Client: The target is the ubiquitin-like domain of phosphatidylinositol 4-kinase gamma 4 from Oryza sativa subsp. japonica.

Target sequence: RAISIETANGKKFQFQVESCCNVGYLKDKLSAESGQQLGSLKDQRLVFDGEELEDNQLIADISKKGAAVIHLFIRRPAK

Starting minibinder: SMSLLEQLLIRADSLLDHFPTATLRRNIREAIRRQIRKAAGMSKRARERKLEKQIGIIVELLEDNAPPGALQ

Co-folded model of the target and the binder:
Amino acid sequence: RAISIETANGKKFQFQVESCCNVGYLKDKLSAESGQQLGSLKDQRLVFDGEELEDNQLIADISKKGAAVIHLFIRRPAK
Amino acid sequence: SMSLLEQLLIRADSLLDHFPTATLRRNIREAIRRQIRKAAGMSKRARERKLEKQIGIIVELLEDNAPPGALQ
Repeated sequence: RAISIETANGKKFQFQVESCCNVGYLKDKLSAESGQQLGSLKDQRLVFDGEELEDNQLIADISKKGAAVIHLFIRRPAK
Repeated sequence: SMSLLEQLLIRADSLLDHFPTATLRRNIREAIRRQIRKAAGMSKRARERKLEKQIGIIVELLEDNAPPGALQ
């Protein structure tokens, strides 16, 4: 399954993932592709259809219909 | 005085104007409209509570990622 991820500043990533993969796997791929420039995995916040995705969700459950663009936000520490 | 939900909706819309890609702005605006539509059958209190939680998370993430000047 082709998954498109777009960052808040417009950078785009595209991955081919199996439908049995979960969101945590996707975050690992993002970290590897960005050279660890996206902060820790806990700071990577993926949003689809206005809802934040949880690490244990399956890719098959997220994008059942049409092209899916997932938005990546980086959580900043409080203060 | 505006409700928390109304404040969050106005805040999200204002923040989105500062983000550079049309795809992000369109998708987030569409997602917010879809969530409001999904909640229309609920009681007023339940609808507001659900939407405040969901849109509050979106606003927090938009604020964390906003370009300079958007937070003024």

Consultant: All structures and effects on binding here are computed predictions, with no measurement behind them.

Client: The starting design is our reference. What does changing its leucine 62 to proline do?

Consultant: Leu62, in helix 3, rests against the target's Phe73. The substitution brings a large predicted loss. No reliable bound arrangement emerges, probably because proline lacks a backbone amide hydrogen and disrupts the helix.

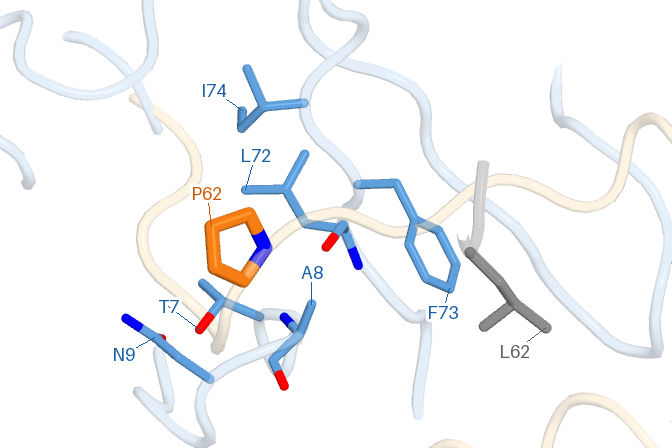
Leucine 62 to proline, overlaid on the reference pose near target Phe73, with the old side chain gray, the new one orange and target residues blue. These views use one predicted model apiece and draw its polar contacts as dashes; some don't hold up in repeat predictions, and the text doesn't count them.

Client: What about phenylalanine 19 to tyrosine with arginine 34 to glutamate?

Consultant: Phe19, in a loop, touches target Ala8, while Arg34 in helix 2 forms a salt bridge with target Asp49. The pair gives a predicted loss, and the binder's placement is uncertain. Glutamate may repel Asp49, though the tyrosine could also contribute.

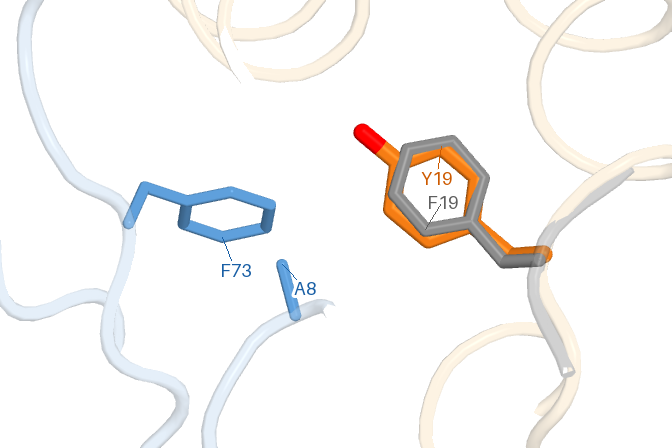
Phenylalanine 19 to tyrosine, beside target Ala8 and Phe73.

Client: And isoleucine 58 to glutamate?

Consultant: Ile58, in helix 3, lies against target Gly50. This is a predicted loss. Glutamate still reaches Gly50, but binder Asp64 loses its hydrogen bond to the backbone of target Arg76. A negative charge probably sits poorly beside the target's acidic Asp49 and Glu51.

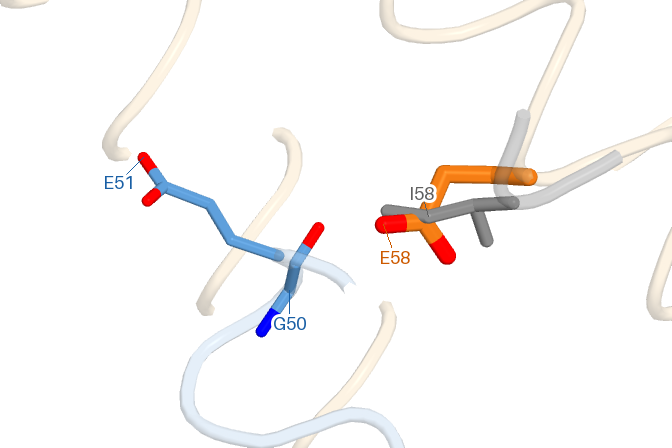
Isoleucine 58 to glutamate, beside target Gly50 and Glu51.

Client: How does threonine 21 to serine fare?

Consultant: Loop residue Thr21 touches target Glu6 and hydrogen-bonds to it. Predicted binding is about unchanged, so the reference stays. Serine gives up the packing but keeps the bond, suggesting that the methyl group is dispensable.

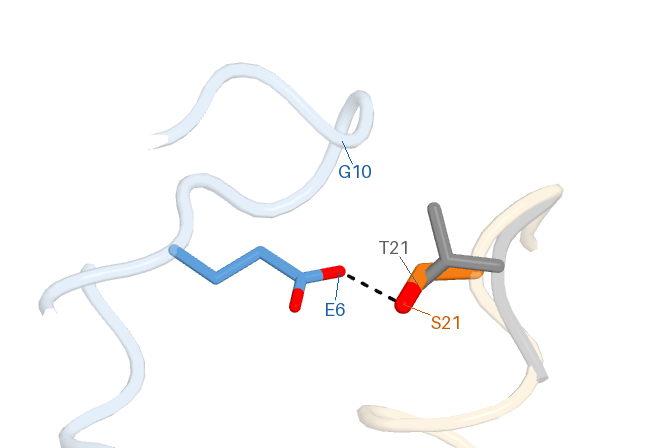
Threonine 21 to serine, near target Glu6 and Gly10.

Client: Suppose we combine glutamine 54 to leucine with leucine 62 to proline?

Consultant: In helix 3, Gln54 only grazes target Glu51, and Leu62 meets target Phe73. The predicted loss is large, with no dependable pose. Proline alone does similar damage, so this says little about leucine at 54.

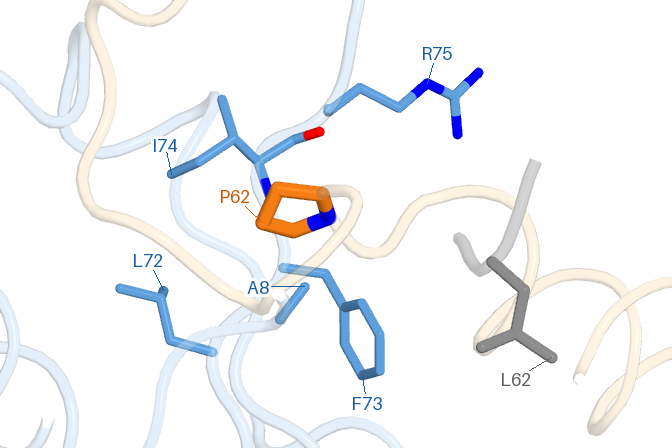
Leucine 62 to proline, overlaid on the reference pose near target Phe73 and Ile74.

Client: What happens with asparagine 65 to glutamate?

Consultant: Asn65, in helix 3, nestles against target Ala8, Phe73 and Ile74, hydrogen-bonding to the Ile74 backbone. A loss is predicted, and the complex is poorly defined. Glutamate's side chain cannot donate a hydrogen bond as asparagine's can, which may be the trouble.

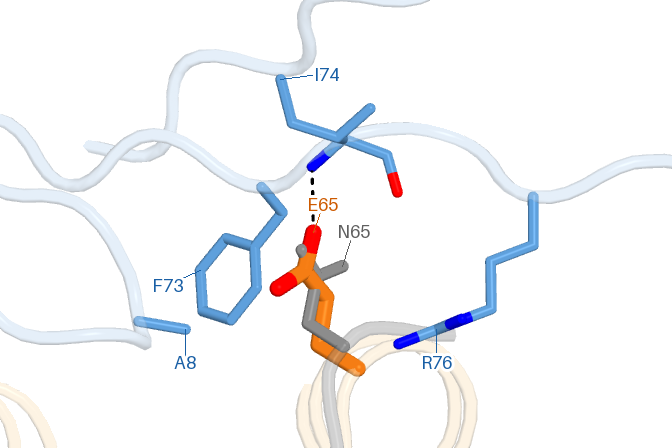
Asparagine 65 to glutamate, among target Ala8, Phe73 and Ile74.

Client: And alanine 31 to leucine with isoleucine 57 to arginine?

Consultant: Ala31, in helix 2, touches target Asp49; Ile57, in helix 3, has no consistent partner. This mutant shows a predicted loss and cannot be placed reliably. Leucine may crowd the Asp49 loop, but its effect cannot be separated from the arginine's.

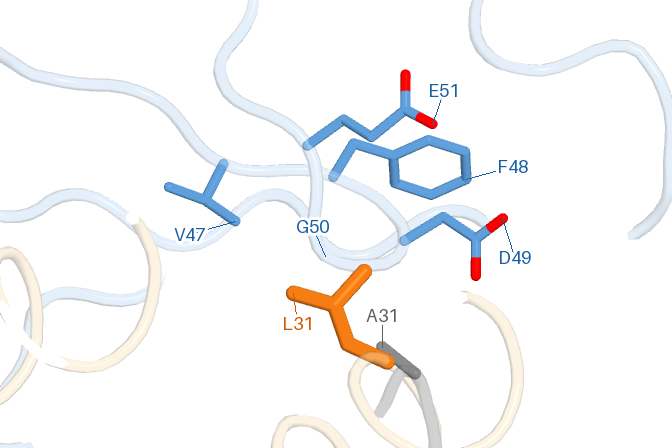
Alanine 31 to leucine, overlaid on the reference pose near target Asp49 and Gly50.

Client: How about proline 20 to threonine with alanine 31 to arginine?

Consultant: Loop residue Pro20 contacts target Asn9, and Ala31 sits against target Asp49. Together the substitutions cause a large predicted loss. The binding geometry is unresolved. Arginine might be too bulky here despite its complementary charge, though threonine may share the blame.

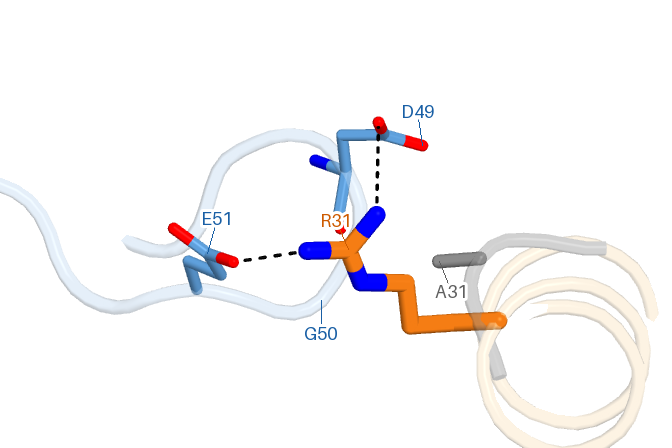
Alanine 31 to arginine, beside target Asp49, Gly50 and Glu51.

Client: What of proline 20 to valine with isoleucine 58 to valine?

Consultant: The old residues touch target Asn9 and Gly50, respectively. The prediction is roughly level, and the reference stands. Val58 retains Gly50, while Val20 has no lasting contact. Binder Thr21 loses its hydrogen bond to target Glu6, and binder Glu60 its salt bridge to target Arg75, so these links seem expendable.

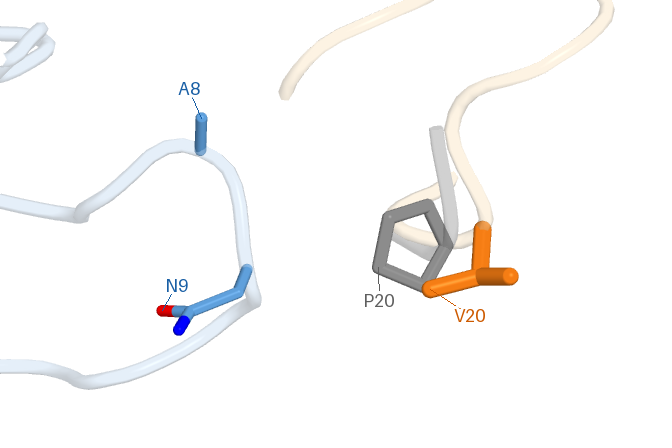
Proline 20 to valine, near target Ala8 and Asn9.

Client: And asparagine 27 to glutamine with arginine 34 to tyrosine?

Consultant: From helix 2, Asn27 hydrogen-bonds to target His71 and Arg34 pairs with target Asp49. A large predicted loss follows, without a trustworthy pose. Tyrosine removes the positive charge and glutamine lengthens the amide's reach; either could be responsible.

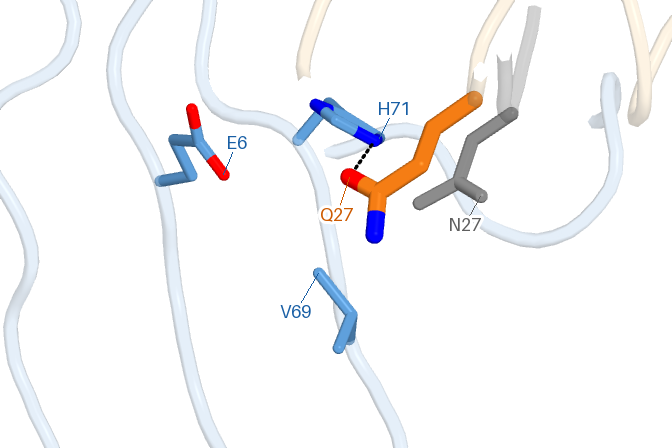
Asparagine 27 to glutamine, near target Glu6, Val69 and His71.

Client: What does glutamine 35 to asparagine do?

Consultant: Gln35, in helix 2, just brushes target Asp49 and Glu51. Little change is predicted, and the substitution is not kept. Asn35 hydrogen-bonds to the Asp49 backbone, perhaps offset by the loss of bonds from binder Thr21 and Asp64 to target Glu6 and Arg76.

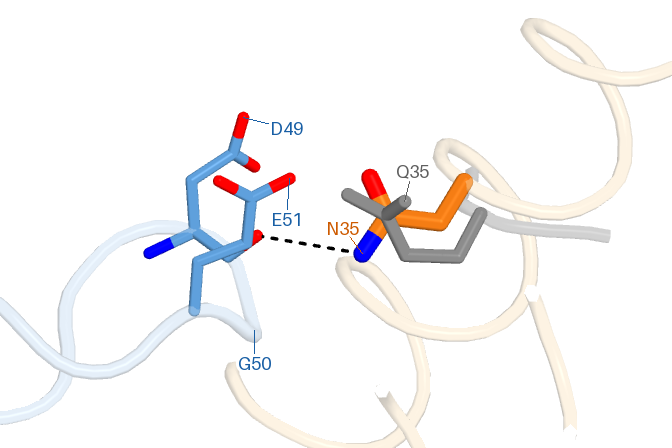
Glutamine 35 to asparagine, beside target Asp49, Gly50 and Glu51.

Client: Take threonine 21 to arginine with isoleucine 58 to histidine.

Consultant: Thr21 bonds to target Glu6, and Ile58 covers target Gly50. The result is a predicted loss, with the binder's position in doubt. Both sites tolerate smaller residues of similar chemistry, so added bulk at either is a plausible cause.

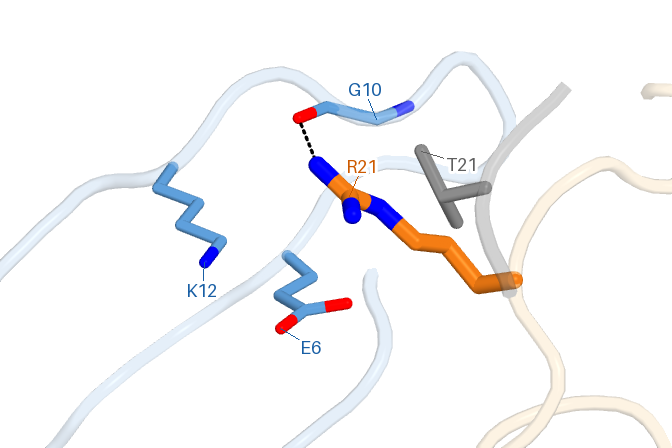
Threonine 21 to arginine, near target Glu6, Gly10 and Lys12.

Client: And leucine 24 to histidine?

Consultant: Leu24, in helix 2, leans on target His71. This single substitution produces a large predicted loss. No convincing complex forms in the model, suggesting that a polar ring is a poor replacement for an aliphatic side chain against this strand.

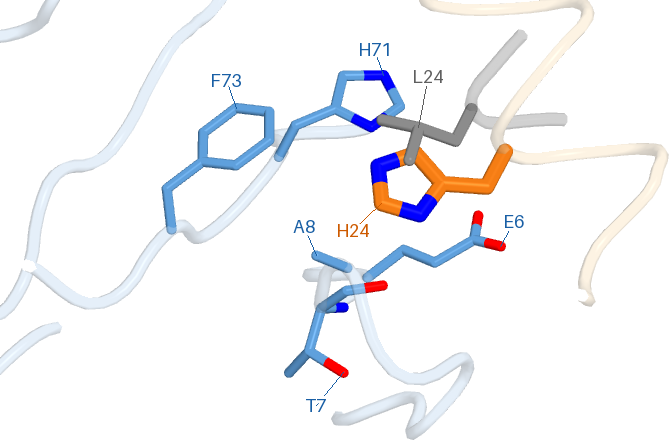
Leucine 24 to histidine, near target Ala8, His71 and Phe73.

Client: How does asparagine 65 to methionine compare?

Consultant: Asn65 holds the backbone of target Ile74, beside Ala8 and Phe73. Here the predicted loss is large and the pose uncertain. Neither methionine nor glutamate replaces asparagine, which points to a need for its short, hydrogen-bonding amide.

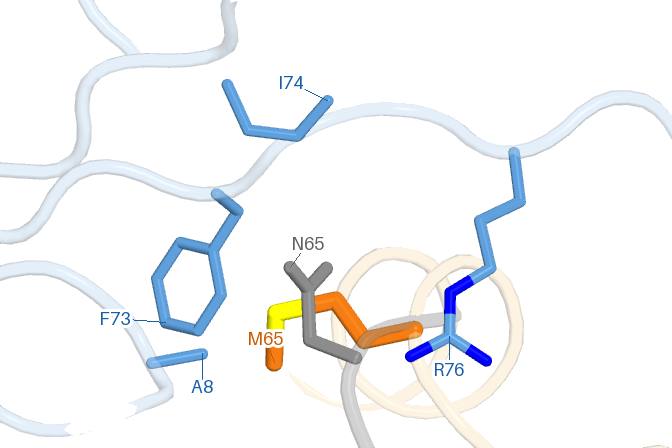
Asparagine 65 to methionine, among target Ala8, Phe73 and Ile74.

Client: What about alanine 31 to glycine with leucine 61 to isoleucine?

Consultant: Ala31 touches target Asp49, and Leu61, in helix 3, lies against target Arg45 and Phe73. This mutant gives a large predicted gain and becomes the reference. Gly31 only skims target Asp49 and Gly50, while Ile61 keeps both partners and adds target Glu52. Binder Ile28, Gln35 and Ile58 gain contacts with target Phe73, Gly50 and Val47, respectively, although the links from binder Pro20 to Asn9, the Glu60 salt bridge and the Asp64 hydrogen bond are lost. The helices may settle more snugly, but neither substitution can take the credit alone.

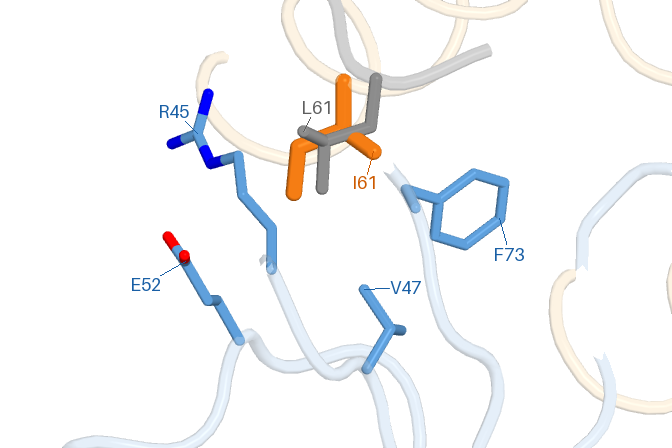
Leucine 61 to isoleucine, among target Arg45, Val47, Glu52 and Phe73.

Client: From there, what do leucine 24 to tyrosine and glutamine 35 to lysine do?

Consultant: Leu24 now touches target Ala8, His71 and Phe73; Gln35 meets target Gly50 and bonds to the Asp49 backbone. They bring a large predicted loss, leaving no credible pose. Tyrosine, like histidine, may fit leucine's niche badly, though lysine could also disturb the backbone bond.

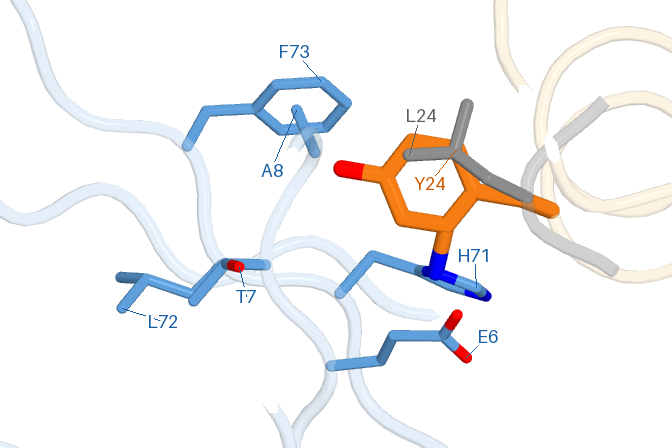
Leucine 24 to tyrosine, near target Ala8, His71 and Phe73.

Client: And isoleucine 61 to serine?

Consultant: Ile61 contacts target Arg45, Glu52 and Phe73. A predicted gain makes this mutant the reference, with Gly31 carried along. Ser61 hydrogen-bonds to Arg45 and still touches Phe73. Binder Ile57, Pro20 and Thr21 pick up packing against target Arg45, Asn9 and Glu6, respectively. Binder Lys38 loses a salt bridge to target Asp49, and binder Ile58 leaves target Val47 and Glu51. A small hydroxyl probably suits this charged patch better than a hydrocarbon.

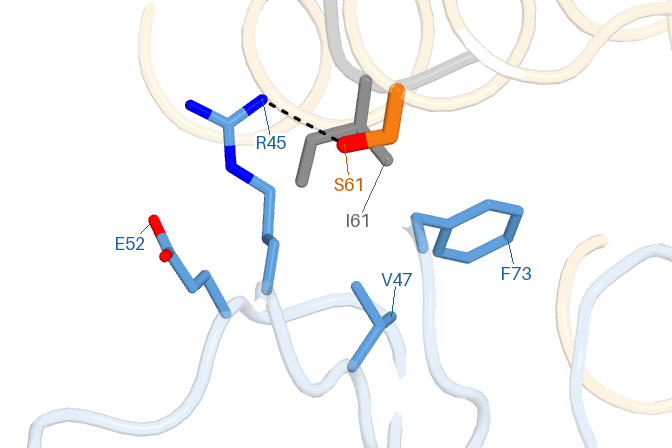
Isoleucine 61 to serine, among target Arg45, Val47, Glu52 and Phe73.

Client: What about asparagine 27 to tyrosine with serine 61 to tryptophan?

Consultant: Asn27 and Ser61 hydrogen-bond to target His71 and Arg45, respectively. The outcome is a large predicted loss. Tyr27 bonds to the backbone of target Val47 and Asp49 and touches Phe48 and His71, while Trp61 spreads over target Val47, Gly50, Glu51, Glu52 and Phe73. Binder Asp64 gains a salt bridge to Arg45. However, both original hydrogen bonds disappear, and binder Leu24 and Arg34 lose their packing against Phe73 and Asp49. The big rings may displace better interactions than they create.

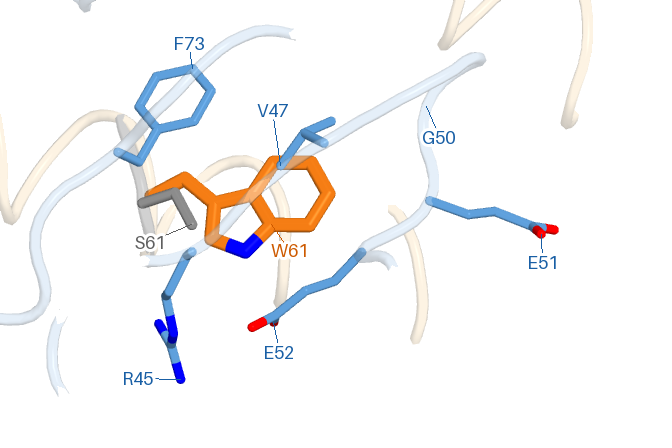
Serine 61 to tryptophan, among target Arg45, Val47, Glu52 and Phe73.

Client: Which design comes out best overall?

Consultant: The one carrying alanine 31 to glycine and leucine 61 to serine. It shows a large predicted gain over the start, with a confidently modelled interface.

Its sequence: SMSLLEQLLIRADSLLDHFPTATLRRNIREGIRRQIRKAAGMSKRARERKLEKQIGIIVESLEDNAPPGALQ

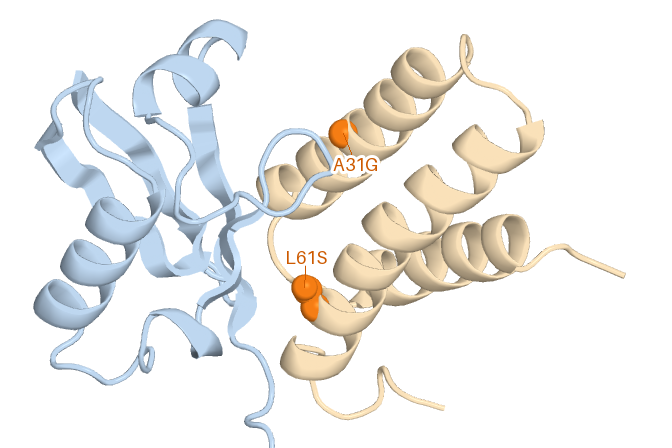
The whole final complex, with the target pale blue, the binder pale orange and side chains that differ from the start as orange spheres.

Client: So what does this target want from a binder?

Consultant: The predictions favor hydrophobic cover for target Phe73, supplied by binder Leu24, Ile28 and Leu62. Around it they favor short polar side chains: Asn65 for the backbone of target Ile74, Ser61 for target Arg45 and probably Asn27 for target His71.

Facing the target's acidic loop, from Asp49 to Glu52, they favor an aliphatic residue at binder position 58, a very small one at 31 and arginine at 34, although the evidence for 31 and 34 comes only from paired substitutions. Modest changes at 20, 21 and 35 appear tolerable.

They argue against proline at 62, rings at 24, glutamate at 58, glutamate or methionine at 65, and large aromatics at 27 and 61 together.